Engineer: The target is a DUF5615 family PIN-like protein from an Anaerolineae bacterium, possibly just one domain of it.

Its sequence: MALKFYLDTHIAKAVAYQLRQHNIEVIRCEEVNMAAASDEAHLTYATDNGCIMVTQDDDFLILAARWQAQGKQHQGLFFVPPHLQGSAQISHIVEQIQFFVEAEQQTLDVDTDIVNQVLYL

The starting 69-residue minibinder: LKHWRRFIREVNADPRLTPAQKRRLKRLAVKLFLKVLKASPYMSDAEYDRESQRAFDVLMQAARETIAQ

Predicted starting complex, target first:
């Protein structure tokens, strides 16, 4: 099963473009008119569409913990260090996601390794 | 991370490994890397570098043992 990603507003648009060049499915929140949506609406959208949430915003860490306490599931959350900006952010995220995509094709168990997991990139 | 991705690529390309051995080593790589990532917010930069290198050393030893069989 191919991994899908949903990017919040703090993630550079070039991340999506580079991932798509590698045939990785990506949705930018801006592309689905969600740029101004609440954190819960973003995570709900990502979850409903089978997407891993990619964010630099601490509020999503709090939200994910609250969902877990409620027994509510998400499809994975990749937390990106907030100080990464510009080209450093782009290369860091793309390399990290490519590792998981390459591993997913071979050995990754999405239900165990990604679903309901918070990974700090 | 570049060395972790390089490992995956080298395993995939290594003619000395069976498909089952390739899958096993890559699964180990994923599990070790995920362990480091899940622990990383509780580490200093120096602790992270040490634990990441330890995990990678375990992976390389497993690869050497697999090839030697």
């Amino acid at each position: 099963m191919a991994l899908k990603f949903y990017l919040d507003t703090h993630i550079a648009k070039a991340v999506a473009y580079q991932l798509r060049q590698h045939n990785i499915e990506v949705i930018r929140c801006e592309e689905v008119n969600m740029a101004a949506a609440s954190d819960e609406a973003h995570l709900t959208y990502a979850t409903d569409n089978g997407c891993i949430m990619v964010t630099q915003d601490d509020d999503f860490l709090i939200l994910a913990a609250r969902w877990q306490a409620q027994g509510k599931q998400h499809q994975g959350l990749f937390f990106v260090p907030p100080h990464l900006q510009g080209s450093a952010q782009i290369s860091h995220i793309v390399e990290q996601i490519q590792f998981f995509v390459e591993a997913e094709q071979q050995t990754l168990d999405v239900d165990t390794d990604i679903v309901n997991q918070v990974l700090y990139l | 991370l570049k060395h972790w991705r390089r490992f995956i690529r080298e395993v995939n390309a290594d003619p000395r490994l069976t498909p089952a051995q390739k899958r096993r080593l890559k699964r180990l790589a994923v599990k070790l890397f995920l362990k480091v990532l899940k622990a990383s917010p509780y580490m200093s930069d120096a602790e992270y570098d040490r634990e990441s290198q330890r995990a990678f050393d375990v992976l390389m030893q497993a690869a050497r043992e697999t090839i030697a069989q």

Where does the binder sit?

Analyst: Its first two helices lie against a mostly helical patch of the target that includes Glu95, Phe99, Phe100, Glu102, Gln106 and Thr107, reaching the strand bearing Leu119 and Tyr120. Every structure and outcome here comes from computer prediction, with nothing measured experimentally.

Engineer: What comes of changing the binder's arginine 23 to lysine and lysine 38 to glutamine, both in helix 2?

Analyst: Predicted affinity rises sharply. Where Arg23 rested against target Thr107, Lys23 makes a backbone hydrogen bond with it. Gln38 trades lysine's contacts with target Gln117 and Leu119 for a hydrogen bond to the Tyr120 backbone, a natural partner for an amide. The binder also resettles, bringing its Trp4 against target Glu102 and Ala103. Neither replacement can be credited alone, and both enter the working design.

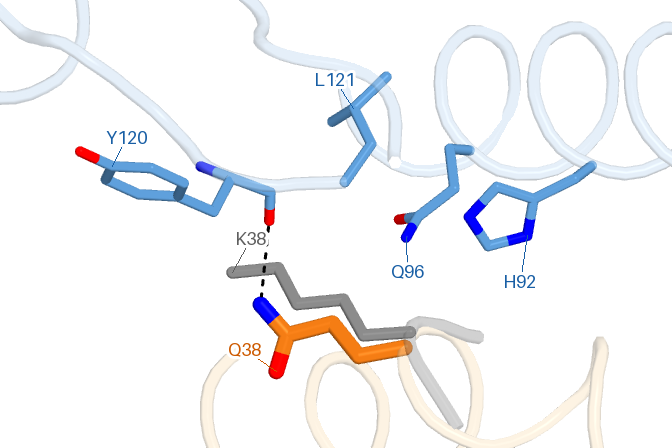
Lysine 38 to glutamine, with the old binder overlaid on the new pose: old side chain gray, new one orange, and target His92, Gln96, Tyr120 and Leu121 blue. In every panel, a dashed line is a polar contact in that particular model; the discussion ignores those that don't recur across predictions.

Engineer: How about asparagine 12 to alanine in helix 1, with arginine 27 to glutamine in helix 2?

Analyst: A large predicted loss, with no reliable placement for the binder. Asn12 hydrogen-bonded to target Gln106, and Arg27 touched target Thr107 and formed a salt bridge with Asp113. Alanine lacks the amide and glutamine the charge, so either could be responsible.

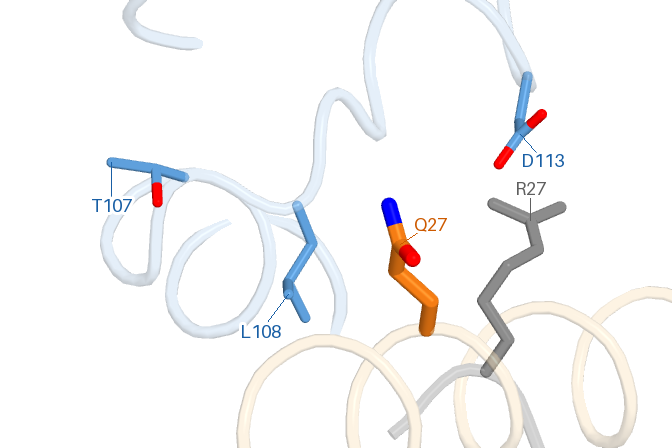
Arginine 27 to glutamine, near target Thr107, Leu108 and Asp113.

Engineer: And serine 40 to lysine, in helix 2?

Analyst: The binder is much less likely to bind, by the model. Ser40 only grazed target His92 and Glu95. Lysine reaches target Tyr120 and hydrogen-bonds to the Leu121 backbone, but the binder moves and its Trp4 leaves target Glu102 and Ala103. The new contacts apparently cost a better arrangement elsewhere.

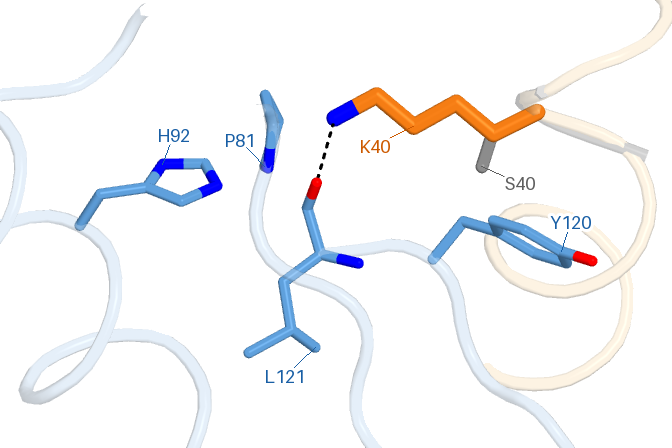
Serine 40 to lysine, with the old binder overlaid on the new pose, near target His92, Tyr120 and Leu121.

Engineer: What does leucine 1 to tryptophan do at the binder's N-terminus?

Analyst: Predicted affinity falls steeply. Leu1 lay against target Glu95, Gln98 and Phe99, with a backbone hydrogen bond to Glu95. Tryptophan meets only target Gln96, and binder Trp4 again loses its hold on target Glu102 and Ala103 as the binder repositions. The ring may be too bulky for leucine's spot.

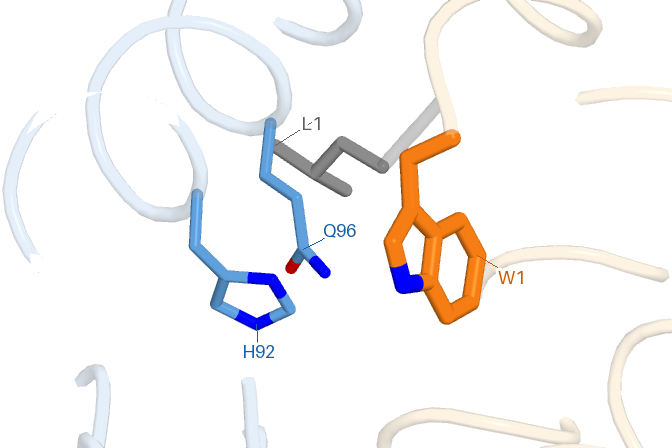
Leucine 1 to tryptophan, with the old binder overlaid on the new pose, near target His92 and Gln96.

Engineer: Suppose we take leucine 1 to methionine, and leucine 37 to isoleucine in helix 2?

Analyst: That is computed to be unfavorable. Met1 keeps leucine's three neighbors but lacks the backbone hydrogen bond. Ile37, branched nearer the backbone, keeps target Phe99 but exchanges Glu95 for Gln96. Binder Lys26 also loses its hydrogen bond to target Gln106. Shape may matter beyond hydrophobicity, though the two effects cannot be separated.

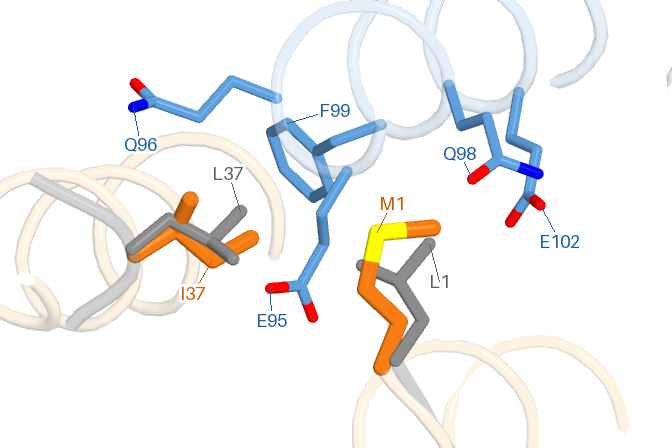
Leucine 1 to methionine and leucine 37 to isoleucine, with target Glu95, Gln96, Gln98 and Phe99.

Engineer: What about leucine 37 to threonine?

Analyst: It brings a heavy predicted loss, and the binder's position becomes uncertain. Leu37 covered target Glu95 and Phe99. Threonine is shorter and more polar, so it probably covers that surface poorly.

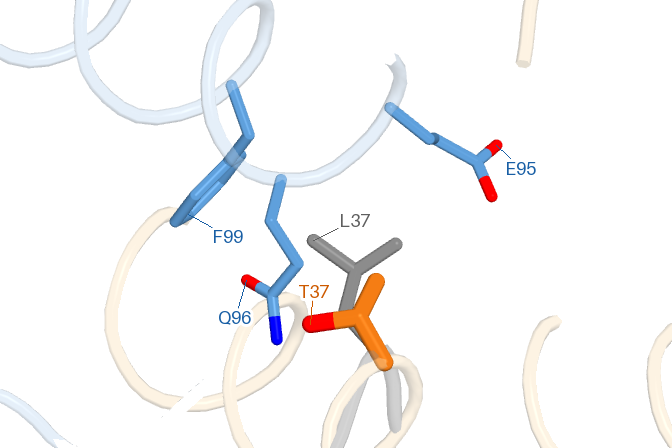
Leucine 37 to threonine, overlaid on the earlier pose, with target Glu95, Gln96 and Phe99.

Engineer: How do lysine 26 to tryptophan and leucine 34 to isoleucine fare, both in helix 2?

Analyst: The pair is computed to be strongly unfavorable. Trp26 spreads over target Phe99, Glu102, Ala103 and Gln106, giving up lysine's hydrogen bond to Gln106 and contact with Thr107. Ile34 keeps target Phe100 but leaves Phe99 for Asp113 and Leu119. The binder moves, and its Trp4 loses target Glu102. The two tryptophans may compete for one patch, though Ile34 could contribute.

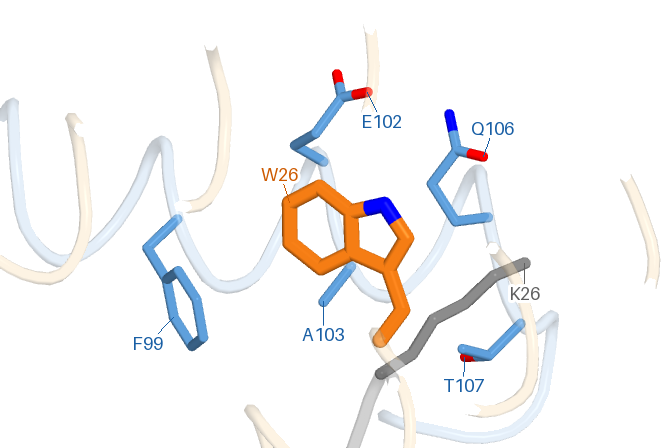
Lysine 26 to tryptophan, with target Phe99, Glu102, Ala103, Gln106 and Thr107.

Engineer: And leucine 1 to asparagine?

Analyst: Predicted affinity falls a long way. Asn1 holds no lasting contact with the target, and binder Trp4 and Arg5 both sit less closely against target Glu102. A small polar group seems a poor substitute for leucine beside target Phe99.

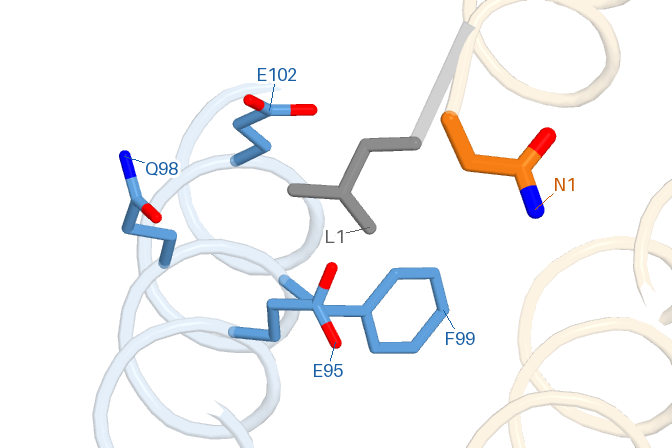
Leucine 1 to asparagine, near target Glu95, Gln98, Phe99 and Glu102.

Engineer: What happens with tryptophan 4 to phenylalanine, in helix 1?

Analyst: By the model, this candidate is far less likely to bind. Phenylalanine still meets target Phe99 and Ala103, but loses both the contact and the hydrogen bond with Glu102. Its smaller ring has no NH to donate, which plausibly explains the loss.

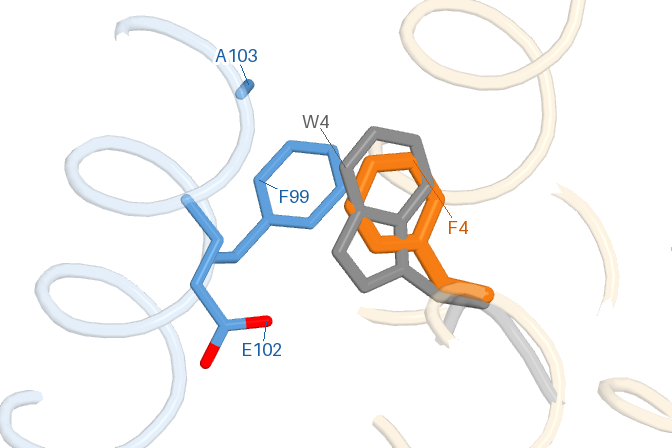
Tryptophan 4 to phenylalanine, with target Phe99, Glu102 and Ala103.

Engineer: What about leucine 34 to arginine?

Analyst: A predicted gain. Arg34 keeps leucine's contacts with target Phe99 and Phe100 and adds a hydrogen bond to the target's Tyr120 backbone. Its long stem can presumably cover the rings while its charged tip reaches a polar partner. It joins Lys23 and Gln38 in the working design.

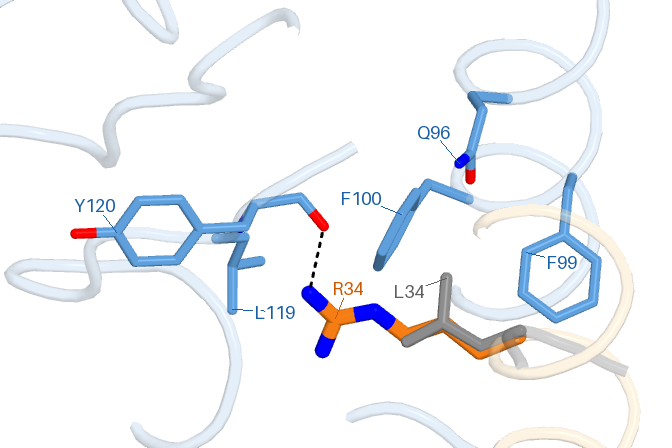
Leucine 34 to arginine, with target Phe99, Phe100, Leu119 and Tyr120.

Engineer: On that design, what comes of tryptophan 4 to phenylalanine with asparagine 12 to aspartate?

Analyst: Predicted affinity falls markedly. Phe4 retains only target Phe99, while Asp12, lacking an amide donor, loses the hydrogen bond to target Gln106 and merely brushes it. Binder Lys23 also loses its bond to target Thr107. Phe4 alone already gave a large predicted loss, so aspartate's share is unclear.

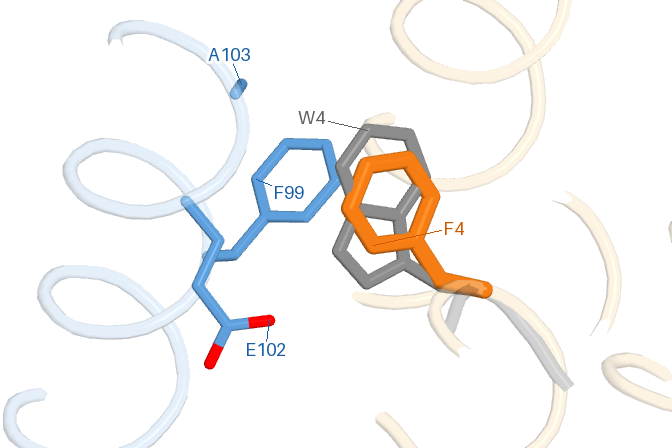
Tryptophan 4 to phenylalanine, beside target Phe99, Glu102 and Ala103.

Engineer: And glutamine 61 to arginine, in helix 3?

Analyst: Predicted affinity is essentially unchanged. Neither side chain engages the target consistently, so the added charge probably has little to act on. The working design keeps Gln61.

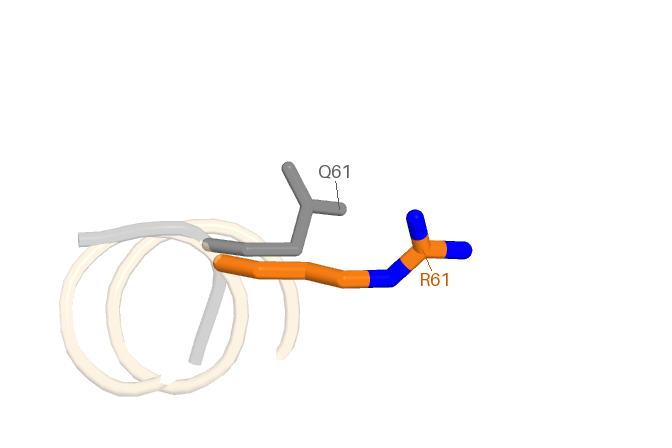
Glutamine 61 to arginine, with no target residue near enough to draw.

Engineer: How about leucine 37 to asparagine, with proline 41 to methionine in the loop after helix 2?

Analyst: This is computed to be highly unfavorable. Asn37 hydrogen-bonds to target Gln96 but abandons Glu95 and Phe99. Met41 meets target Tyr120 in place of proline's Leu84 and His92. The binder moves, separating its Trp4 from target Glu102. Lost nonpolar cover or a looser loop could be responsible.

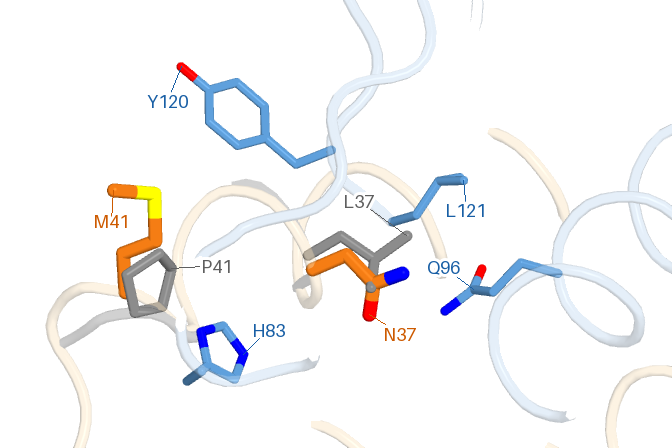
Leucine 37 to asparagine and proline 41 to methionine, with the old binder overlaid on the new pose, near target His83, Gln96 and Tyr120.

Engineer: What does arginine 5 to phenylalanine do in helix 1?

Analyst: The binder is less likely to bind, by the model. Phenylalanine touches target Glu102 but cannot replace arginine's salt bridge, and binder Trp4 loses its hydrogen bond there too. That carboxylate seems to prefer charged or hydrogen-bonding partners.

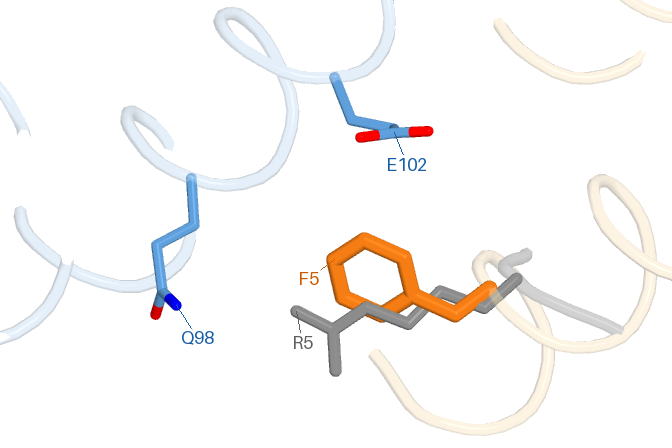
Arginine 5 to phenylalanine, with target Gln98 and Glu102.

Engineer: And phenylalanine 33 to valine, in helix 2?

Analyst: The predicted loss is large, and no dependable pose emerges. Phe33 lay against target Phe99. Valine is probably too short to fill that space, and it also suits a helix less well.

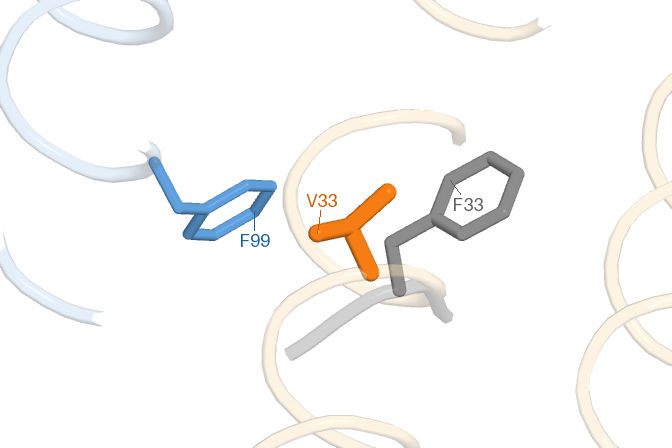
Phenylalanine 33 to valine, overlaid on the earlier pose, beside target Phe99.

Engineer: What about lysine 23 to histidine, with tyrosine 42 to glycine in the loop after helix 2?

Analyst: Predicted affinity falls sharply, and the model cannot settle on a placement. Lys23 made a backbone hydrogen bond with target Thr107, while Tyr42 lay against and hydrogen-bonded to target His83. Glycine removes that side chain entirely, but histidine could also contribute.

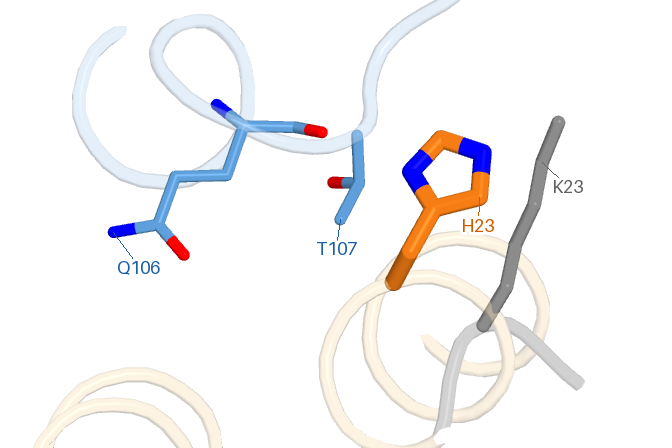
Lysine 23 to histidine, near target Gln106 and Thr107.

Engineer: Which design comes out best overall?

Analyst: The one carrying arginine 23 to lysine, leucine 34 to arginine and lysine 38 to glutamine. It shows a large predicted gain over the start, and its interface is modelled with confidence.

Its sequence: LKHWRRFIREVNADPRLTPAQKKRLKRLAVKLFRKVLQASPYMSDAEYDRESQRAFDVLMQAARETIAQ

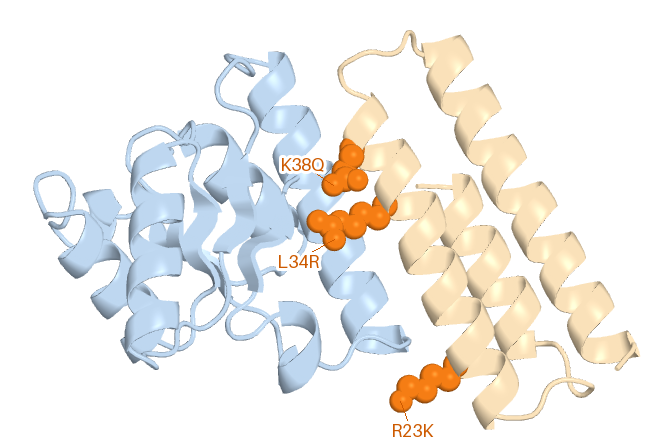
The whole final complex, with the target pale blue, the binder pale orange and side chains that differ from the start as orange spheres.

Engineer: So what does this target want from a binder?

Analyst: The predictions favor nonpolar cover around target Phe99, from binder Leu1, Trp4, Val30, Phe33 and Leu37, with polar links around it. Target Glu102 is best served by the ring NH of binder Trp4 and the charge of Arg5. At position 34, they favor a long side chain that covers target Phe99 and Phe100 and also bonds to the Tyr120 backbone, which binder Gln38 reaches too.

Tested only in paired replacements, and so less certain, are binder Asn12 and Lys26 at target Gln106, Lys23 at Thr107, Arg27 at Asp113, and the loop's Pro41 and Tyr42 near target His83, Leu84 and His92.

The predictions disfavor small or polar side chains at binder positions 1 and 37, a small one at 33, and phenylalanine at 4 or 5. They also disfavor tryptophan at 1 and lysine at 40, whose new contacts come with Trp4 pulling away from target Glu102.